# Fitting a nanobody to a helix-turn-helix transcriptional regulator

Exposed backbone and greasy side chains ask different things of a binding partner: one needs precisely aimed hydrogen bonds, the other close nonpolar cover. This site on a helix-turn-helix transcriptional regulator presents both, along with charged groups, across helices and their adjoining loops. No binding was measured, and every structure and outcome here is a computational prediction.

Target sequence: MEESILDNSRSNKLLQYRTCNNLKQKEVAKAVGVSTSYYGMIETGVRNPNLEIAHKIAKYFNTSIENIFFESLNN

Starting nanobody: QVKLEESGGGLVQAGGSLRLSCAASERILNVDLMAWFRQAPGAEREFVAVIKVSNGRTYYADSVKGRFTISRDNAKVTVYLQMNNLKREDTAVYFCAVELKGSYSDDPDFRPYWGQGTQVTVSS

Folding the sequences together gives this model.
């Protein structure tokens, strides 16, 4: 199995995307089919999402997994 | 056989504090997350707090944020929940939970090891 490239332990842009769209965590969670606590764990870097969840989040925000979860190219 | 044992529950007045502890009976390798959940009578078990072992990051349910603090002992598989400014709504059986690395990640709920629970009762 491919190790999750979505190592979420350092940082992501989920807070920015959510707050720029005036959304609550529960609204994003509902849209992608997870509990509010599960989404909150992803946003804060406590939990790594699997690829399916990461794609749903990216699609919801109309952006890419790279834009949300990968910071190494944007110095 | 590994068992999780909660302690520190009891009866406390509103506004008071309690500290819950949860310890494993033996060493557990590859622990990823340690958490607390609670269940009030007639309700479903709800998430309270979680800590990621590798980096110490935490997340809290909105209802307890600012009042509860999760922490762990770096040397042992032991997790704590400091509960301050307790409210009647915090009355529940509190369960600790431990999730191992490589656990099935498409399950939004926490597992596979659960404690037996400890009762917390907040009186007015």
């Amino acid at each position: 199995m491919e190790e999750s490239i979505l190592d979420n332990s350092r940082s992501n842009k989920l807070l920015q995307y959510r707050t720029c769209n005036n959304l609550k965590q529960k609204e994003v969670a509902k849209a992608v089919g997870v509990s509010t606590s599960y989404y909150g764990m992803i946003e804060t870097g406590v939990r790594n999402p699997n690829l399916e969840i990461a794609h749903k989040i990216a699609k919801y925000f109309n952006t890419s997994i790279e834009n949300i979860f990968f910071e190494s190219l944007n110095n | 056989q590994v068992k999780l044992e909660e302690s520190g529950g009891g009866l406390v007045q509103a506004g008071g504090s309690l500290r819950l502890s949860c310890a494993a009976s033996e060493r557990i390798l590859n622990v990823d997350l340690m958490a607390w959940f609670r269940q009030a009578p007639g309700a479903e078990r709800e998430f309270v707090a979680v800590i990621k072992v590798s980096n110490g990051r935490t997340y809290y349910a909105d209802s307890v944020k600012g009042r509860f603090t999760i922490s762990r002992d770096n040397a042992k598989v032991t997790v704590y929940l400091q509960m301050n400014n307790l409210k009647r709504e915090d009355t529940a059986v509190y369960f600790c939970a431990v999730e191992l690395k490589g656990s099935y990640s498409d399950d939004p709920d926490f597992r596979p090891y659960w404690g037996q629970g400890t009762q917390v009762t907040v009186s007015s």

Residues are numbered sequentially along each chain, not by an antibody scheme. At the outset, the nanobody's framework Phe47 lies against target Ser37 and Met41, and its CDR2 Val50 against target Met41 and Val46. Each mutant is compared with the parent sequence, the best design up to that point. All changes are in the nanobody.

## Lys52 to Thr, Asp106 to Ser

Lys52 in CDR2 rests on target Val46 and hydrogen-bonds to its backbone, while Asp106 in CDR3 grazes target Asn50. With Thr and Ser in their places, the modelled interface deteriorates. No reliable pose emerges. Threonine may be too short to reach the backbone, although the two changes cannot be separated.

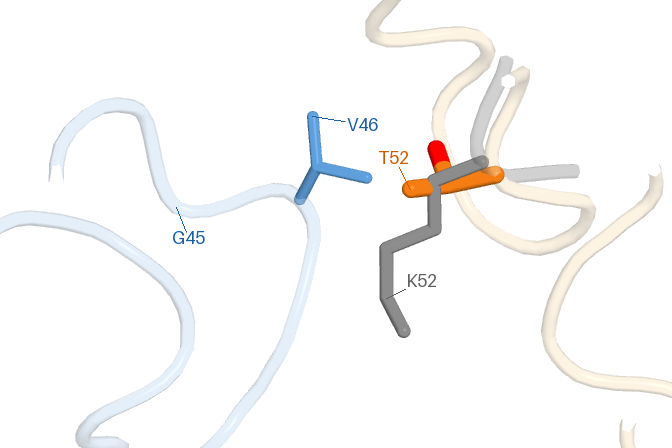
Lys52 to Thr beside target Gly45 and Val46, with the old side chain gray, the new one orange and the target blue, as in all close-ups. Here and below, any dashes link polar atoms that lie close in one sampled model; the discussion ignores those that don't recur across predictions.

## Asp106 to Glu

This mutant lengthens the acid that brushes target Asn50, keeping its charge. The calculation shows no real preference. The mutant's placement is too uncertain to assign contacts, and the parent sequence keeps Asp106.

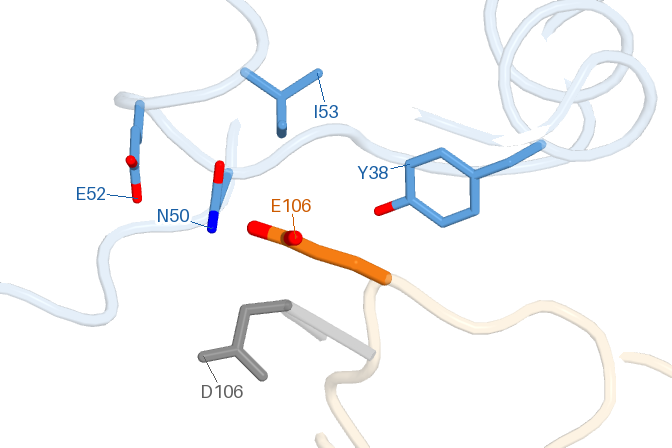
Asp106 to Glu near target Tyr38, Asn50, Glu52 and Ile53.

## Lys52 to Asn, Pro108 to Tyr

Asn replaces the lysine bonded to the backbone of target Val46, and Tyr replaces a CDR3 proline that leans on target Tyr38. The mutant is a better predicted binder, and both changes are carried forward.

Asn52 preserves the hydrogen bond and packing at Val46, while nanobody Asn55 gains a bond to the backbone of target Gly45. Tyr108 only skims target Val34 and Tyr38. A compact amide may let CDR2 settle against the target loop, but neither change can claim the gain alone.

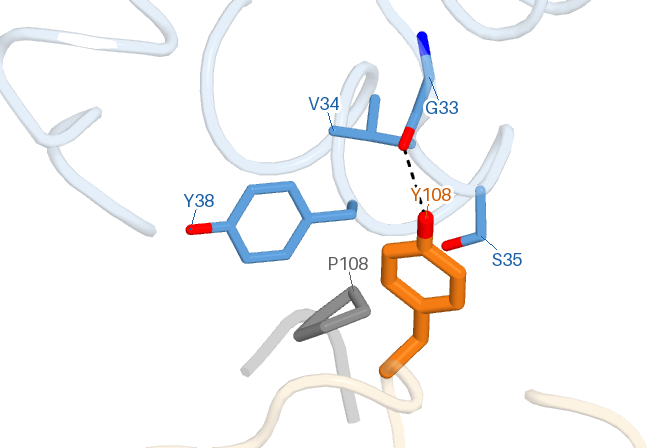
Pro108 to Tyr beside target Gly33, Val34, Ser35 and Tyr38.

## Asp107 to Tyr

Asp107 in CDR3 has no lasting contact with the target. Putting tyrosine there leaves the modelled interface about as good as before. The ring does lie against target Asn50, but this contact apparently adds little, and the change is not kept.

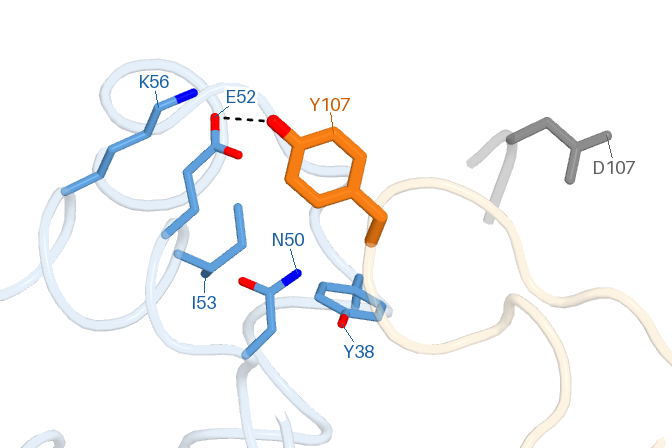
Asp107 to Tyr near target Tyr38, Asn50, Glu52 and Ile53, with the old binder laid onto the new pose.

## Arg57 to Tyr, Tyr59 to Ile, Tyr108 to Leu

In CDR2, Arg57 bonds to the backbone of target Thr44 and covers Gly45 and Val46. Tyr59 bonds to target Gln25 and lies across Ser37, Gly40, Met41 and Thr44 of the target helix. Tyr108 makes only light contact.

The triple mutant is strongly disfavored by the calculation and cannot be placed with confidence. Losing Tyr59 is a plausible cause, since isoleucine offers neither a flat ring nor a hydroxyl, but the other changes may contribute.

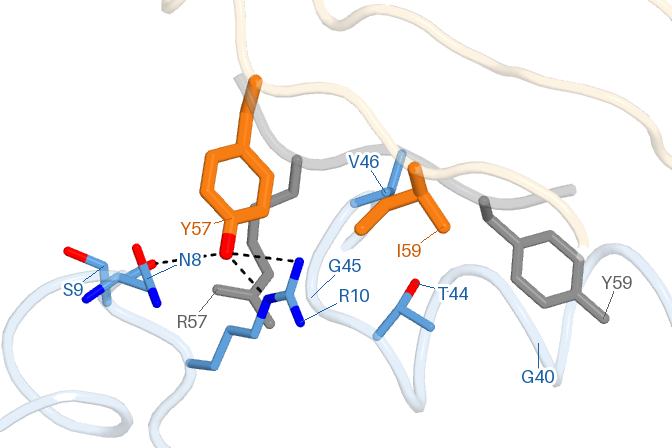
Tyr59 to Ile and Arg57 to Tyr, with target Ser9, Arg10, Gly40, Thr44, Gly45 and Val46.

## Tyr59 to Arg

Here the tyrosine that spans the target helix and bonds to its Gln25 is changed alone. The mutant is expected to be a much weaker binder, with no dependable pose. Arginine can donate hydrogen bonds, but its flexible, charged chain probably cannot replace a rigid ring over the shallow patch at target Gly40. Isoleucine lacks that shape too.

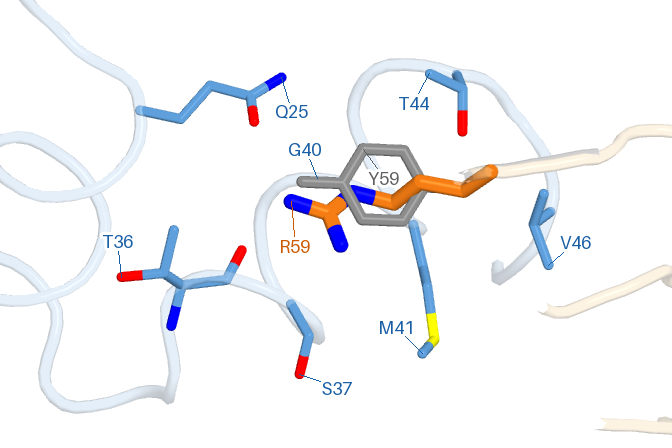
Tyr59 to Arg, laid onto the earlier design's pose, with target Gln25, Ser37, Gly40, Met41 and Thr44.

## Arg57 to Leu, Tyr108 to Lys, Phe110 to Ile

These changes replace the arginine bonded to target Thr44, the tyrosine skimming target Val34 and Tyr38, and a CDR3 phenylalanine resting on target Met41. In silico, the mutant performs about as well as the parent sequence, which stays unchanged.

Leu57 still covers target Gly45, Lys108 brushes Tyr38, and Ile110 maintains the contact with Met41. The backbone bonds from nanobody positions 55 and 57 disappear, so they seem dispensable in this combination.

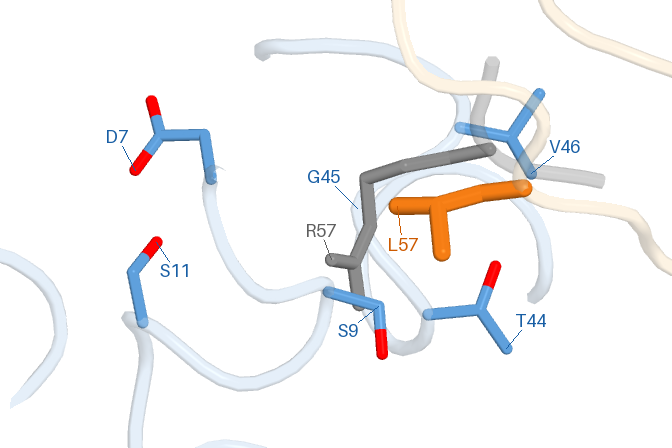
Arg57 to Leu near target Ser9, Thr44, Gly45 and Val46.

## Leu33 to Met, Arg57 to Leu, Glu99 to Tyr

Leu33 in CDR1 lightly touches target Val46 and Arg47, Arg57 lies along the same target loop, and Glu99 in CDR3 forms a salt bridge with that Arg47. This mutant underperforms in silico, and its pose is unresolved. Because Leu57 is tolerated in the preceding mutant, suspicion falls more on the lost salt bridge, though Met33 is not cleared.

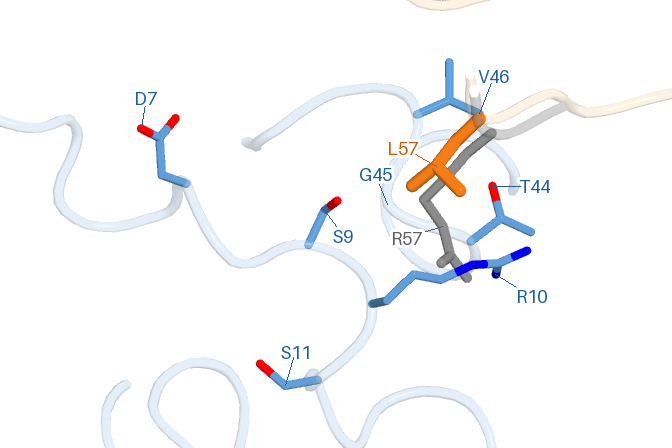
Arg57 to Leu with target Ser9, Arg10, Thr44, Gly45 and Val46.

## Asn52 to Thr

Asn52 sits against target Val46 and bonds to its backbone. With threonine as the only change, the modelled interface deteriorates sharply and no trustworthy pose remains. Both lysine and asparagine can make this bond. Threonine branches close to the main chain, and probably cannot bring its hydroxyl to the same spot.

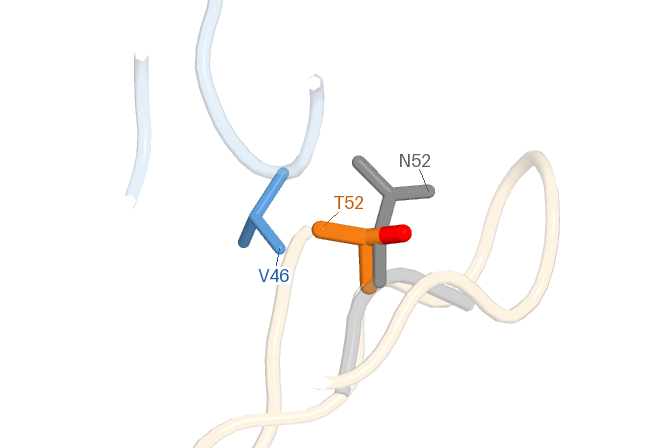
Asn52 to Thr beside target Val46, with the mutant laid onto the earlier design's pose.

## Asn52 to Leu, Glu99 to Asp, Tyr108 to Phe

This mutant alters the amide bonded to target Val46, the acid paired with target Arg47 and the ring near target Val34 and Tyr38. It is a far poorer predicted binder, without a settled pose. Each change looks modest, but leucine's side chain cannot hydrogen-bond, aspartate has less reach and phenylalanine lacks the hydroxyl. Their separate costs are unknown.

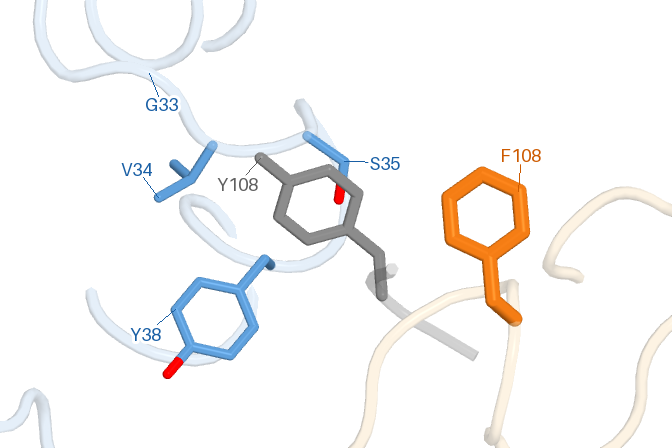
Tyr108 to Phe, laid onto the earlier design's pose, with target Gly33, Val34, Ser35 and Tyr38.

## Arg57 to Met, Glu99 to Tyr, Tyr108 to Arg

The residues replaced provide a bond to the backbone of target Thr44, the salt bridge to target Arg47 and a glancing contact near target Tyr38. The calculation disfavors the mutant and leaves its placement uncertain. Positions 57 and 108 have accepted other side chains, which again suggests, without isolating it, that the charge at 99 matters.

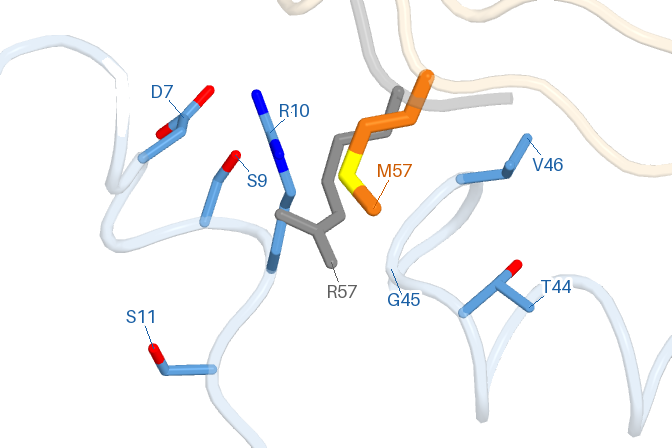
Arg57 to Met near target Ser9, Arg10, Thr44, Gly45 and Val46.

## Thr58 to Arg

Thr58 in CDR2 makes marginal contact with target Thr44 and Val46. The arginine mutant is essentially level with the parent sequence in the calculation and is not adopted. Arg58 makes the same faint contacts, so its extra length and charge seem to find no partner.

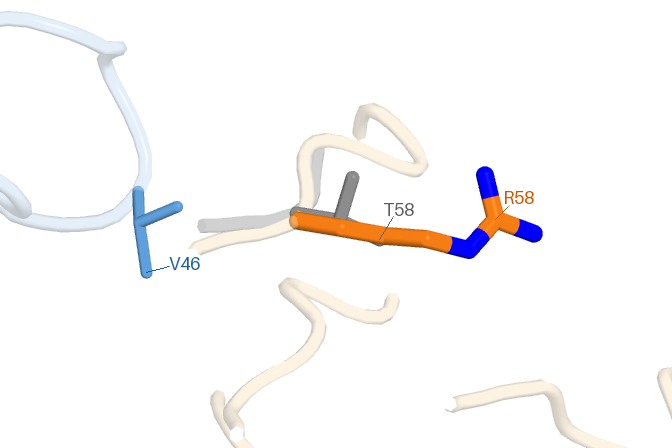
Thr58 to Arg near target Val46.

## Asp32 to Tyr

Asp32 in CDR1 makes no persistent contact with the target. When it becomes tyrosine, the modelled interface improves, and the change joins the parent sequence.

Tyr32 lies against target Arg47 and hydrogen-bonds to the backbone of target Asn48. An aromatic face is a good partner for arginine, and tyrosine can reach a backbone group at the same time. That combination likely explains why it does better than the short acid, despite giving up a complementary charge.

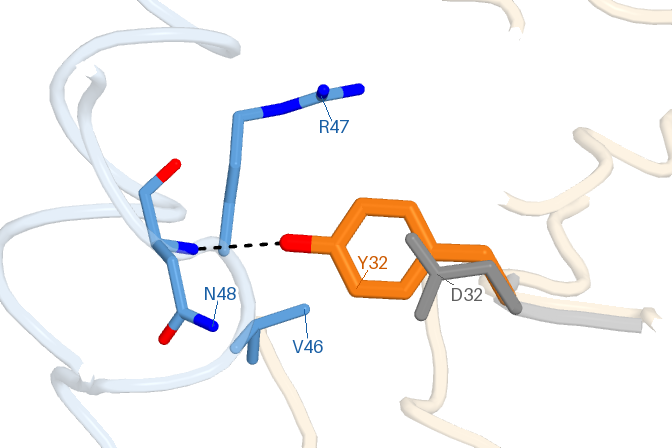
Asp32 to Tyr beside target Val46, Arg47 and Asn48.

## Tyr32 to Leu, Asn52 to Arg, Phe110 to Trp

Tyr32 engages target Arg47 and Asn48, Asn52 holds target Val46, and Phe110 now only grazes target Tyr38, Met41 and Arg47. The mutant underperforms badly in silico and yields no credible pose. Leucine removes the ring and hydroxyl, while arginine and tryptophan add bulk that may not fit. Any of these could be responsible.

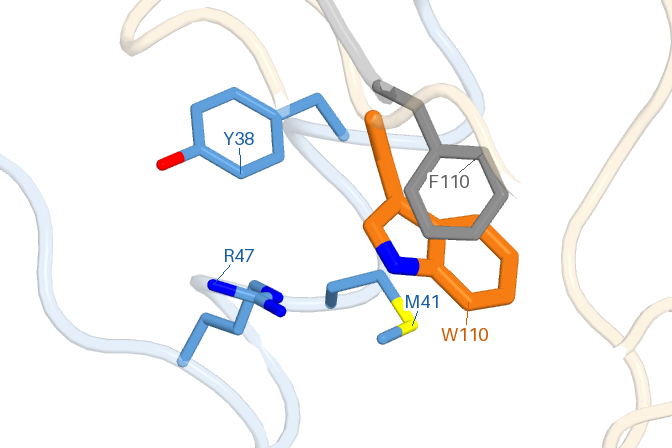
Phe110 to Trp among target Tyr38, Met41 and Arg47.

## Asp109 to Glu

Asp109 in CDR3 just reaches target Tyr38. Lengthening it to glutamate makes little difference to predicted binding. Glu109 touches the same residue just as lightly, consistent with a peripheral position, and Asp109 is retained.

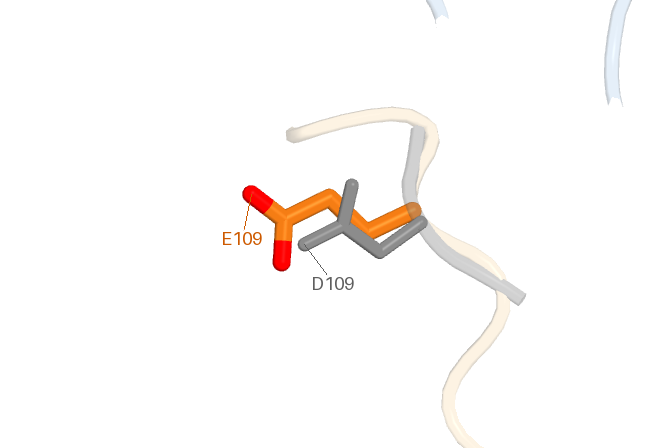
Asp109 to Glu, with no target residue close enough to be drawn.

## Glu99 to Trp, Asp107 to Ser, Phe110 to Leu

Glu99 pairs with target Arg47, Asp107 has no stable partner, and Phe110 lightly meets target Tyr38, Met41 and Arg47. The calculation heavily disfavors this mutant and cannot place it reliably. Exchanging a salt bridge for a bulky, neutral indole is the likeliest cause. Every mutant that alters Glu99 fares worse, though each also carries other changes.

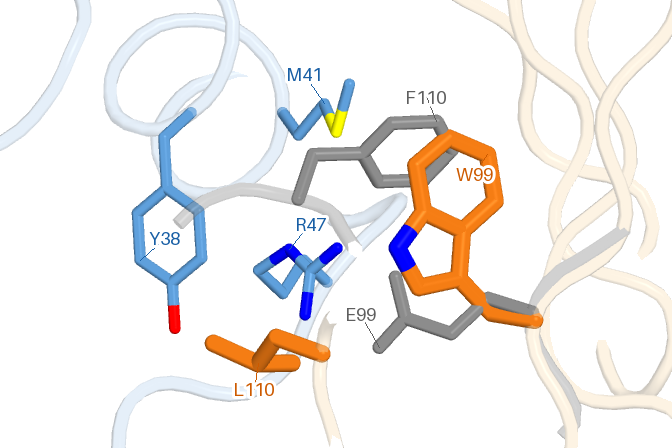
Phe110 to Leu and Glu99 to Trp, laid onto the earlier design's pose, with target Tyr38, Met41 and Arg47.

## Tyr104 to Pro, Ser105 to Thr, Asp107 to Tyr

Of these CDR3 residues, Tyr104 brushes target Glu3, while Ser105 and Asp107 make no consistent contact. The mutant outperforms the parent sequence in silico, and all three changes are kept.

Pro104 and Thr105 have no steady target partners, and Tyr107 lightly touches target Tyr38, Asn50 and Ile53. These contacts hardly explain the gain, and Tyr107 alone was neutral in an earlier parent sequence. Proline and threonine may restrict the loop to a more suitable shape.

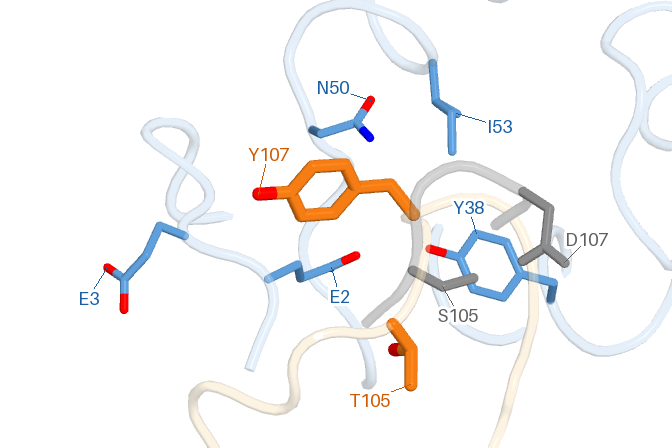
Asp107 to Tyr and Ser105 to Thr near target Glu2, Glu3, Tyr38, Asn50 and Ile53, with the old binder laid onto the new pose.

## Pro112 to Asp

Pro112, near the end of CDR3, has no regular contact with the target. The aspartate mutant is expected to be a stronger binder and becomes the parent sequence.

Asp112 makes no steady contact either, but the interface shifts elsewhere. Nanobody Tyr107 now rests on target Val34 and hydrogen-bonds with Ser35, including a bond between the two backbones. Nanobody Leu33 loses its packing on target Val46, and Tyr108 gives up its hydrogen bond and packing with target Glu52. Removing the proline probably lets CDR3 reseat itself.

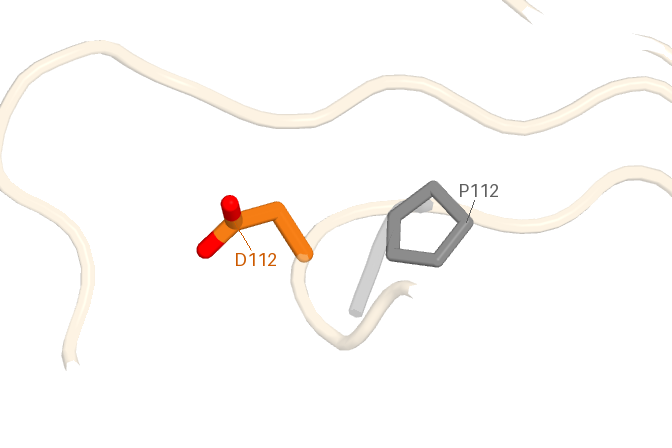
Pro112 to Asp, with no target residue close enough to be drawn.

## The resulting design

The best design carries Tyr32, Asn52, Pro104, Thr105, Tyr107, Tyr108 and Asp112. It is a far better predicted binder than the starting nanobody, although confidence in its modelled interface is only moderate.

Final nanobody: QVKLEESGGGLVQAGGSLRLSCAASERILNVYLMAWFRQAPGAEREFVAVINVSNGRTYYADSVKGRFTISRDNAKVTVYLQMNNLKREDTAVYFCAVELKGSPTDYYDFRDYWGQGTQVTVSS

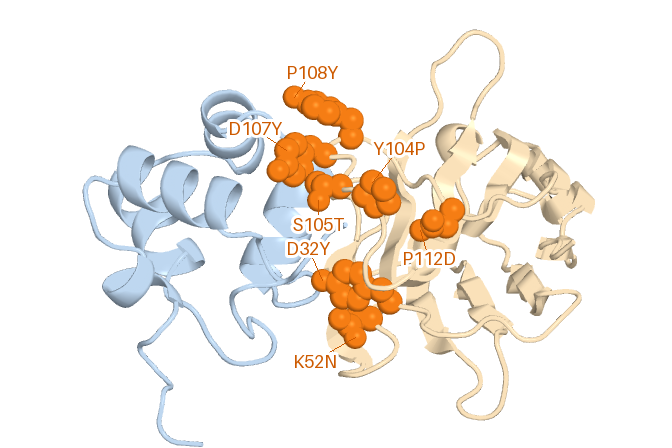
The whole final complex, with the target pale blue, the binder pale orange and side chains that differ from the start as orange spheres.

## What this target wants from a binder

The predictions favor nonpolar cover for target Met41 and Val46, supplied by nanobody Phe47, Val50 and Phe110, next to a tyrosine at 59 that lies along the helix and bonds to target Gln25. On the adjoining loop they favor a well-placed hydrogen-bond donor at 52, here asparagine, for the backbone of target Val46, supported by Asn55 at target Gly45. Target Arg47 is best served by glutamate at 99 together with tyrosine at 32.

In CDR3, loop shape appears to matter alongside side-chain chemistry. In the final model, Tyr107 lies against target Val34, Tyr38 and Ile53 and bonds to Ser35, Asn50 and Glu52, while Tyr108 covers target Gly33 through Ser35. Positions 57, 108 and 110 tolerate some substitution, and the changes tried at 58 and 109, like glutamate at 106, gain nothing.

The clearest things to avoid, by these predictions, are threonine at 52 and arginine at 59. On evidence from combined changes only, the calculation also argues against leucine or arginine at 52, isoleucine at 59, and shortening or neutralizing Glu99.